The surface that the binder covered was mostly helical, with acidic side chains set among tyrosines and a loop beside a pair of arginines. It belonged to a DUF5615 domain-containing protein from Alphaproteobacteria, and a 92-residue minibinder met it with two helices. All structures and binding effects here were model predictions, and experiments might tell a different story.

The target sequence was: MYRITLECHGVPAAAGDEAARDITDAFRLRYSREHNVVCTFTDGRLRLVAENDYDSEGLNLMDEFSDNISAYVESFDGDIKLVSVEILC

The starting binder, our first reference, was: SARARLIAIVREGMEVLIERIVAENPQLKPYRKNDKVERLVGRIQAQLIKMARQRGLTTKAEVIALVEEKKPEYSKALAEVVKKEEANGNLN

Folding the sequences together gives this model.
């Protein structure tokens, strides 16, 4: 089991809290292989934490996060950064 | 809010879209819970929300028109994923 933390910078403060809620809801509605998904917004940063059993490099989650940032954050042109991948016992 | 309402309308329209595509293409039905199919459904939803917001859509009728516009593309994409999963023996 992996716990993956992603971060996206440069999100406008006016949009961030609502986008975080919408992205969390989108992951809980879809992407059934991603578990315990939470997206939060702090200091211009969206942070996504999710758990899965297959995505050891976080690349699948990164694609999914990118799609949903594009959907819920207007005029976004920043990058997604892999913060960590933890192995859970 | 107007944003939350639009998102809800698009999500509902996407559910109807998927049900119709499966009804028209029964070979897709066993793959409804397949991992690759579920991922593509998530991508389709994100794309529809993005397009609805970019086009300034505000009504259910406008969203239905968008969904109908995109249906052939999404039907083809779903069929291709299922074809690959079927060839690989990956029913679930």
């Amino acid at each position: 089991m992996y716990r993956i933390t992603l971060e996206c910078h440069g999100v406008p403060a006016a949009a961030g809290d609502e986008a975080a809620r919408d992205i969390t809801d989108a992951f809980r509605l879809r992407y059934s292989r991603e578990h315990n998904v939470v997206c939060t917004f702090t200091d211009g940063r969206l942070r996504l934490v999710a758990e899965n059993d297959y995505d050891s490099e976080g690349l699948n989650l990164m694609d999914e996060f990118s799609d949903n940032i594009s959907a819920y954050v207007e005029s976004f042109d920043g990058d997604i950064k892999l913060v960590s991948v933890e192995i859970l016992c | 809010s107007a944003r939350a309402r639009l998102i809800a309308i698009v999500r509902e329209g996407m559910e109807v879209l998927i049900e119709r595509i499966v009804a028209e293409n029964p070979q897709l039905k066993p793959y409804r819970k397949n991992d690759k199919v579920e991922r593509l459904v998530g991508r389709i939803q994100a794309q529809l929300i993005k397009m609805a917001r970019q086009r300034g859509l505000t009504t259910k009728a406008e969203v239905i028109a968008l969904v109908e516009e995109k249906k052939p593309e999404y039907s083809k994409a779903l069929a291709e994923v299922v074809k690959k999963e079927e060839a690989n023996g990956n029913l679930n």

Each design was built on the reference, the best binder so far, and compared with it. We began with R43E, in the binder's helix 2, where arginine formed a salt bridge with target D67. The mutation was predicted to be neutral and was not kept. Glutamate put a like charge beside D67, so that bridge apparently mattered little.

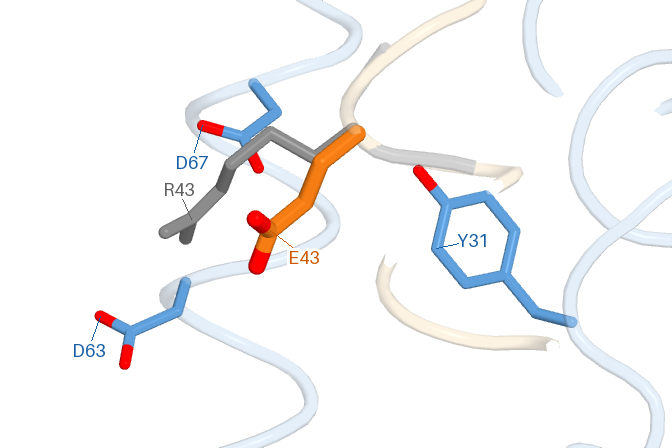
R43E is shown with target Y31, D63 and D67, with the old side chain gray, the new one orange and target residues blue. These views use one predicted model apiece and draw its polar contacts as dashes; the discussion ignores those that don't recur across predictions.

In E15D/R39Y, binder E15 in helix 1 had paired with target R30, while binder R39 in helix 2 had hydrogen-bonded to target N60 and paired with D63 and E64. Computed binding went down sharply. D15 held no steady contact, Y39 only grazed N60 and D63, and the binder shifted, its R3 losing target E18 and D22. Removing a positive charge from an acidic patch was a plausible cause.

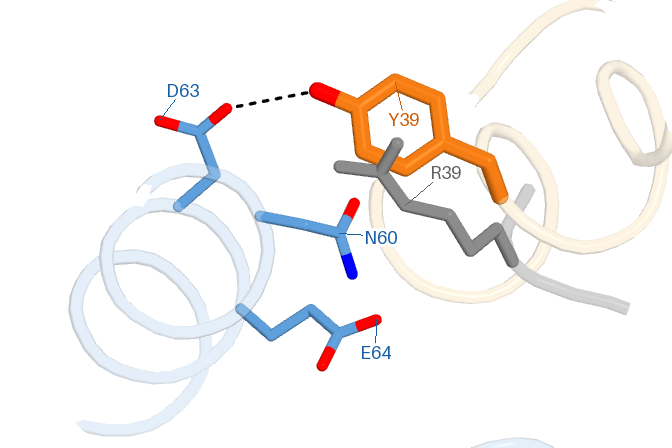
R39Y is shown with target N60, D63 and E64.

E15D alone shortened the acid that paired with target R30. Predicted affinity was higher, and this became the reference. Aspartate kept the salt bridge, perhaps in a better geometry, and binder R11 gained a hydrogen bond to the backbone of target D22. That pointed to R39Y as the liability in the previous pair.

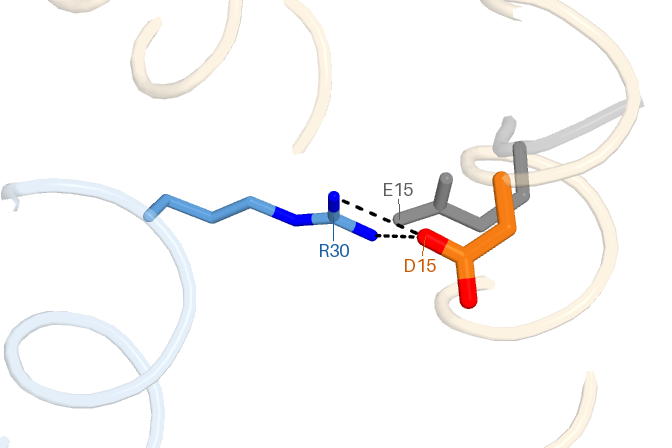
E15D is shown with target R30.

E38S changed a helix 2 glutamate that hydrogen-bonded to target S32. Computed binding was about the same, and the reference stood. Serine made that bond too, suggesting that a small polar group sufficed.

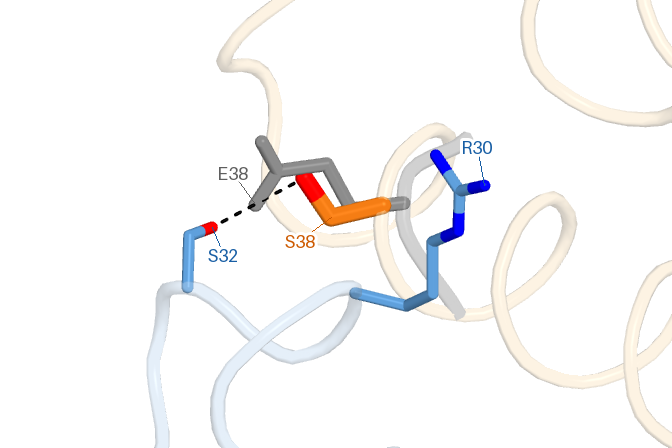
E38S is shown with target R30 and S32.

E38V/I49L altered that same partner of target S32, along with a helix 2 isoleucine lying against target A71 and Y72. The pair was computed to be unfavorable. Leucine kept both contacts, but valine only brushed the target, and binder R11 lost hydrogen bonds to target D22 and Y72. Losing the S32 bond may have mattered, though neither mutation was isolated.

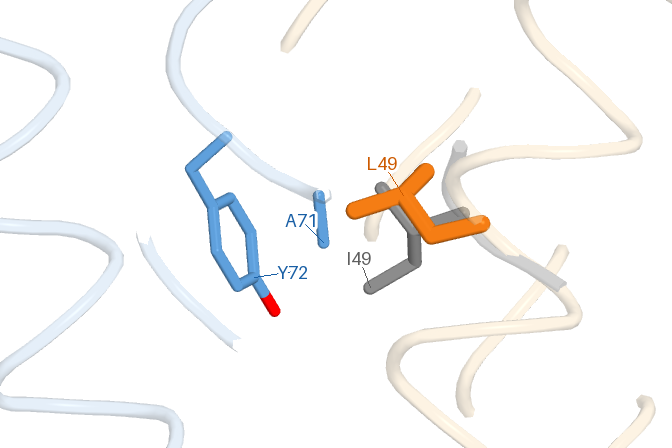
I49L is shown with target A71 and Y72.

In I7E/R53Y, binder I7 had rested on target Y72, and binder R53 had engaged target E74 and the A71 backbone. This design was far less likely to bind, by the model. E7 still reached Y72 but sat near the acidic target D22, while Y53 scarcely met A71. Repulsion and a lost salt bridge could both have contributed.

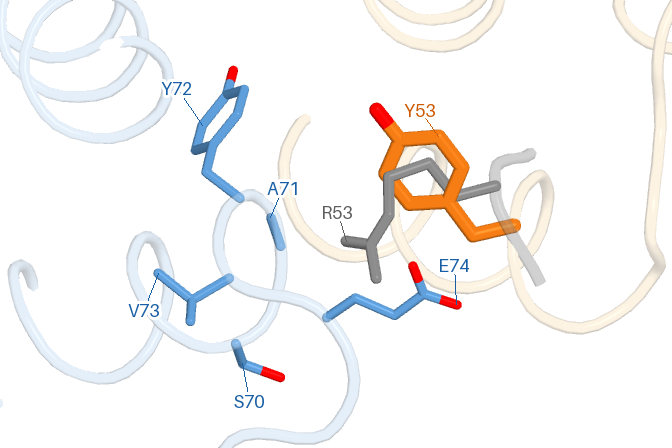
R53Y is shown with target A71, Y72 and E74.

M14V replaced a helix 1 methionine that only skimmed target R30. It was predicted to be beneficial and joined E15D in the reference. Valine settled against R30, as did binder V41, so closer packing around that arginine probably helped, even as binder R11 lost its bonds to target D22 and Y72.

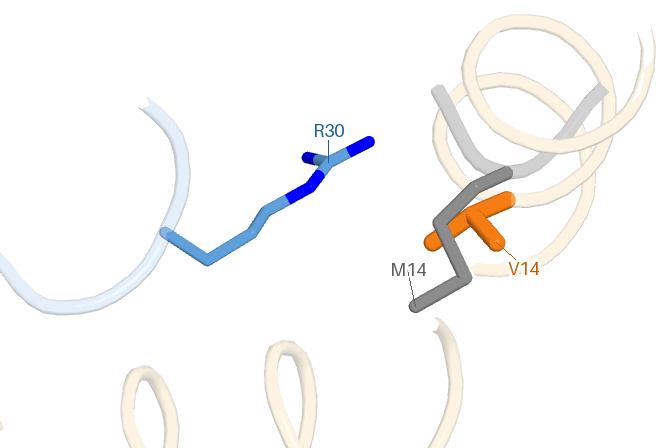
M14V is shown with target R30.

G13E/D35Q changed a helix 1 glycine with no steady target contact and a helix 2 aspartate paired with target R33. Computed binding went up, and both mutations were carried forward. Q35 gave up the salt bridge but stayed against R33, and added packing and a hydrogen bond with target Y54. Binder R11 also recovered its two bonds. E13 made no lasting contact but may have steadied its helix, so the credit could not be divided.

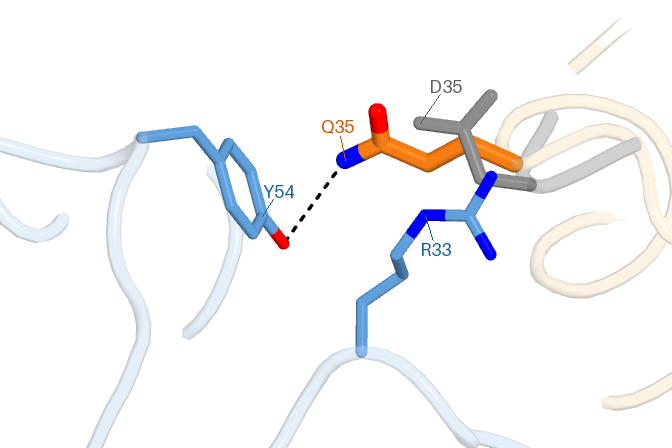
D35Q is shown with target R33 and Y54.

R3W replaced the helix 1 arginine that paired with target E18 and D22 and bonded to the Y72 backbone. Predicted affinity hardly moved, and R3 stayed. Tryptophan lay against Y72 and binder R53 gained contacts, which perhaps offset the lost salt bridges.

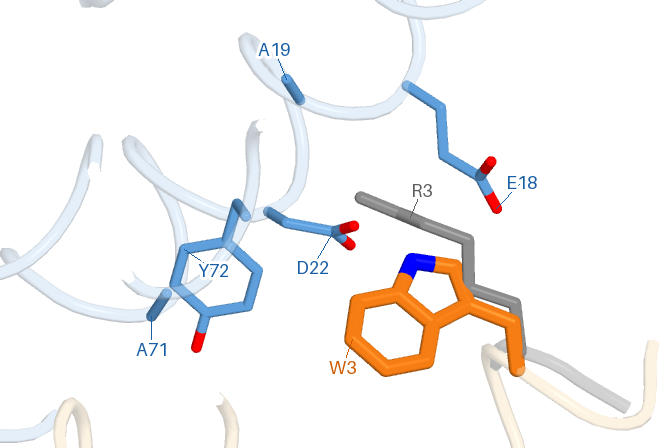
R3W is shown with target E18, D22 and Y72.

K33R fell in a binder loop, at a residue joined to target R33 by a backbone hydrogen bond. It was computed to be neutral and was not adopted. The bond persisted, presumably because it did not depend on the side chain.

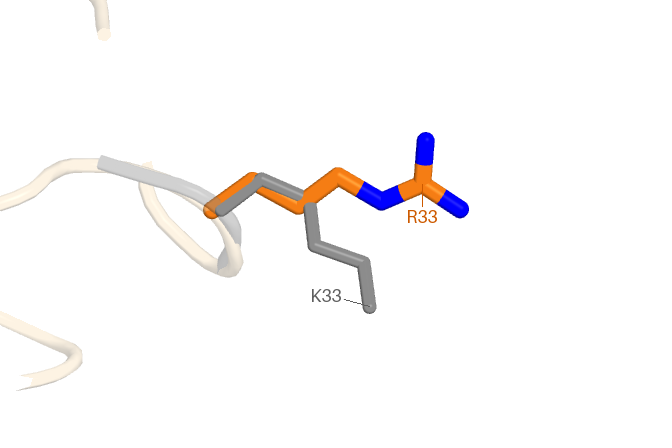
K33R is shown on the binder, with no target residue near enough to draw.

R3K/A46L changed the partner of target E18 and D22 together with a helix 2 alanine nestled against target D67 and N68. The pair was predicted to be strongly deleterious. The model could not place the binder reliably, leaving no contacts to interpret.

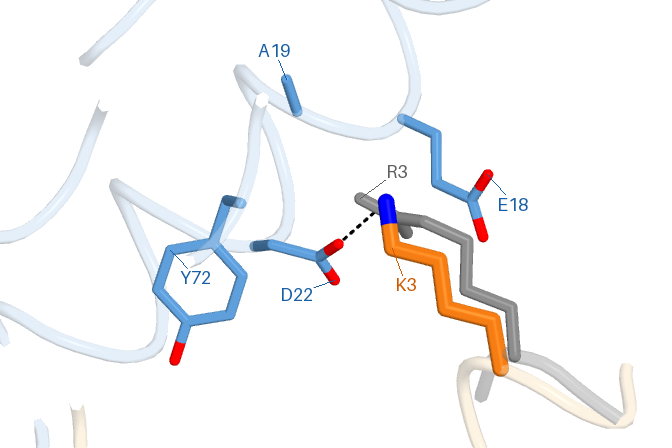
R3K is shown with target E18, D22 and Y72.

A46L by itself enlarged the alanine facing target D67 and N68. Predicted affinity was much lower. Leucine touched target A71 and Y72 as well, but binder V14, K33 and Q35 each lost an interaction. The extra bulk probably wedged the surfaces apart, and could have accounted for the preceding result too.

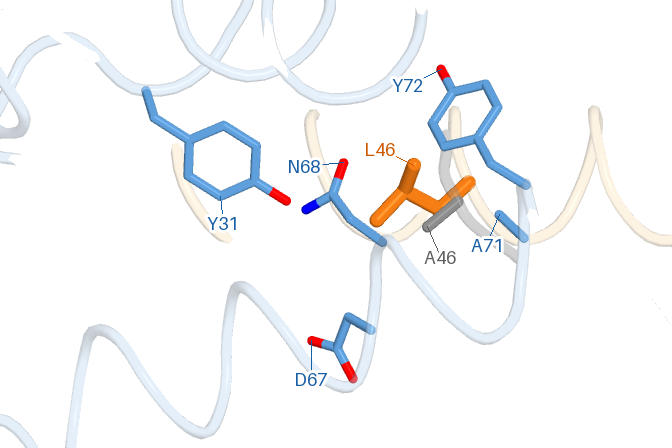
A46L is shown with target D67, N68, A71 and Y72.

Q45T shortened a helix 2 glutamine that leaned on target R30 and hydrogen-bonded to it. Computed binding held level, leaving the reference in place. Threonine lost the packing but kept the bond, which seemed to be enough.

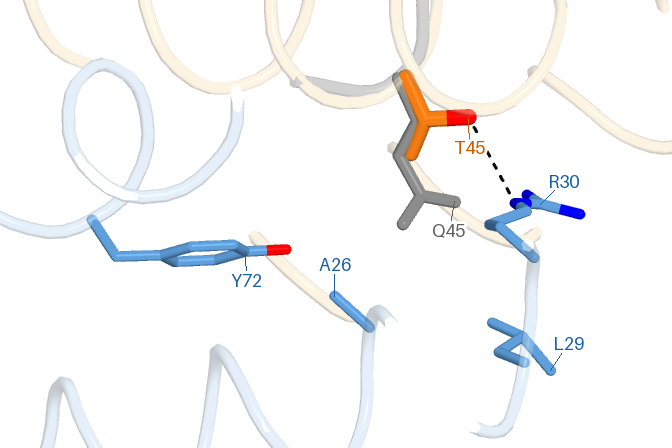
Q45T is shown with target A26, L29, R30 and Y72.

R11H replaced a helix 1 arginine that lay on target L29 and hydrogen-bonded to D22, R30 and Y72. The design was about as likely to bind, by the model, and was set aside. Histidine retained L29 and the backbone bond to R30, so the other two bonds looked dispensable.

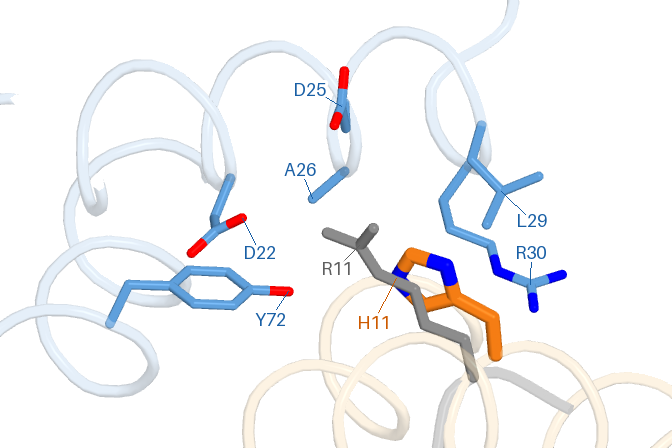
R11H is shown with target D22, L29, R30 and Y72.

I49V trimmed the isoleucine over target A71 and Y72. It was predicted to be neutral, and I49 remained. Valine covered both residues, suggesting that the extra carbon added little.

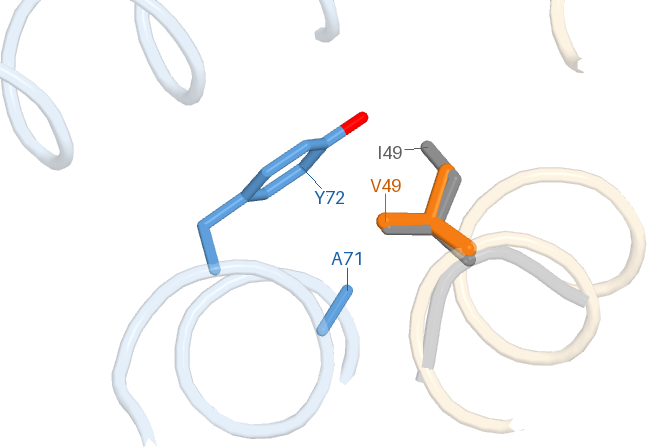
I49V is shown with target A71 and Y72.

In Q35R/R43K, binder Q35 had contacted target R33 and Y54, and binder R43 had paired with target D67. Predicted affinity was similar, and neither mutation was kept. R35 stayed against both neighbors and hydrogen-bonded to target N60 instead of Y54, while K43 touched D67 without a salt bridge. Reaching Y54 may have counted for more than bonding to it.

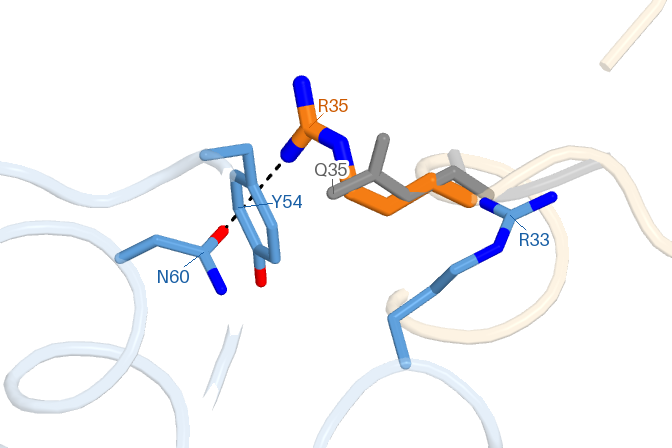
Q35R is shown with target R33, Y54 and N60.

E38P replaced the glutamate that bonded to target S32 and, in this reference, paired with target R33. It was computed to be unfavorable. Proline made neither interaction, and binder Q35 lost its hold on target Y54. A missing polar group would fit the serine and valine results, although proline may also have distorted helix 2.

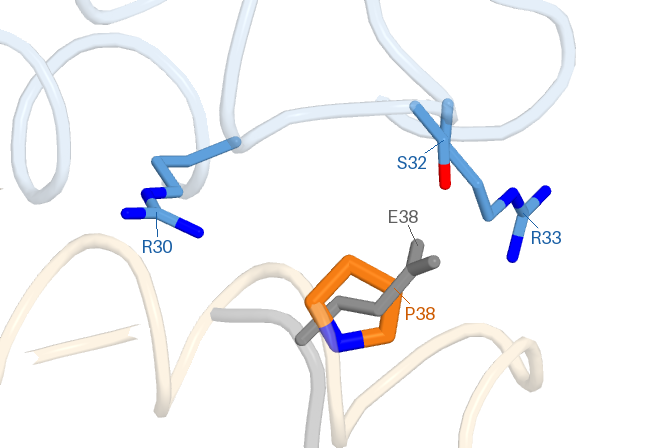
E38P is shown with target R30, S32 and R33.

I49M put a longer, flexible side chain where isoleucine met target A71 and Y72. Computed binding was essentially unchanged, and the reference stood. Methionine kept both contacts, so this patch seemed to accept several hydrophobic shapes.

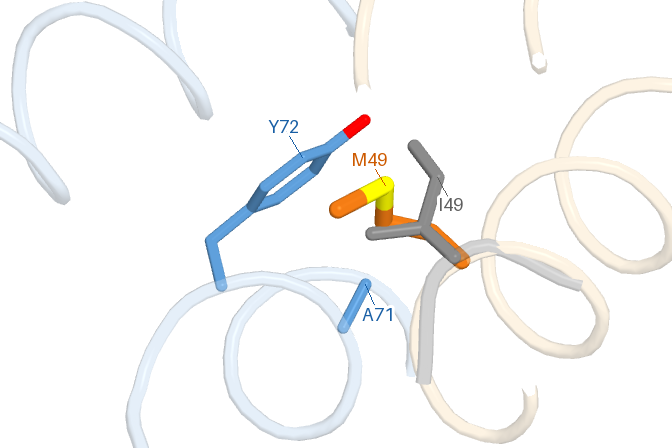
I49M is shown with target A71 and Y72.

The best design overall was G13E/M14V/E15D/D35Q, with a confidently modelled interface and a predicted affinity far higher than that of the start.

Its sequence was: SARARLIAIVREEVDVLIERIVAENPQLKPYRKNQKVERLVGRIQAQLIKMARQRGLTTKAEVIALVEEKKPEYSKALAEVVKKEEANGNLN

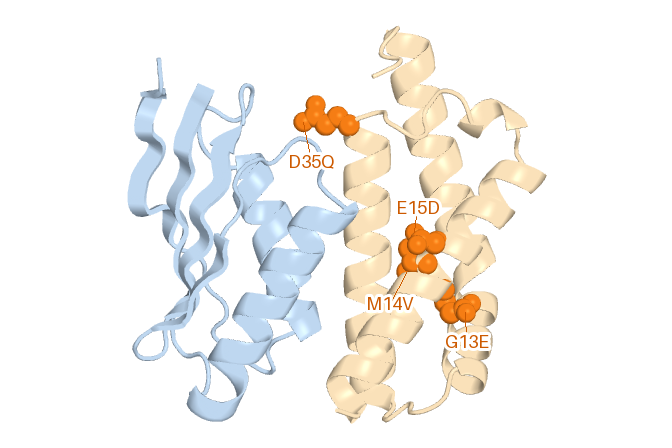
The final complex is shown with the target pale blue, the binder pale orange and the side chains that differ from the start as orange spheres.

So what did this target want from a binder? The predictions favored surrounding target R30 with a short acid at binder position 15, a compact hydrophobic residue at 14 and a hydrogen-bonding side chain at 45. Along the binder's helix 2, they favored a small residue at 46 and, apparently, arginine at 39 facing target N60 and E64, a polar group at 38 for target S32, and a long polar side chain at 35 reaching target Y54, the last introduced together with glutamate at 13. Binder position 49 accepted several hydrophobic residues, and positions 3, 11, 33 and 43 each tolerated a substitution.

The predictions argued most clearly against bulk at binder position 46, and also against proline at 38. On the weaker evidence of paired mutations, they disfavored tyrosine at 39, valine at 38, and an acid at 7 combined with tyrosine at 53.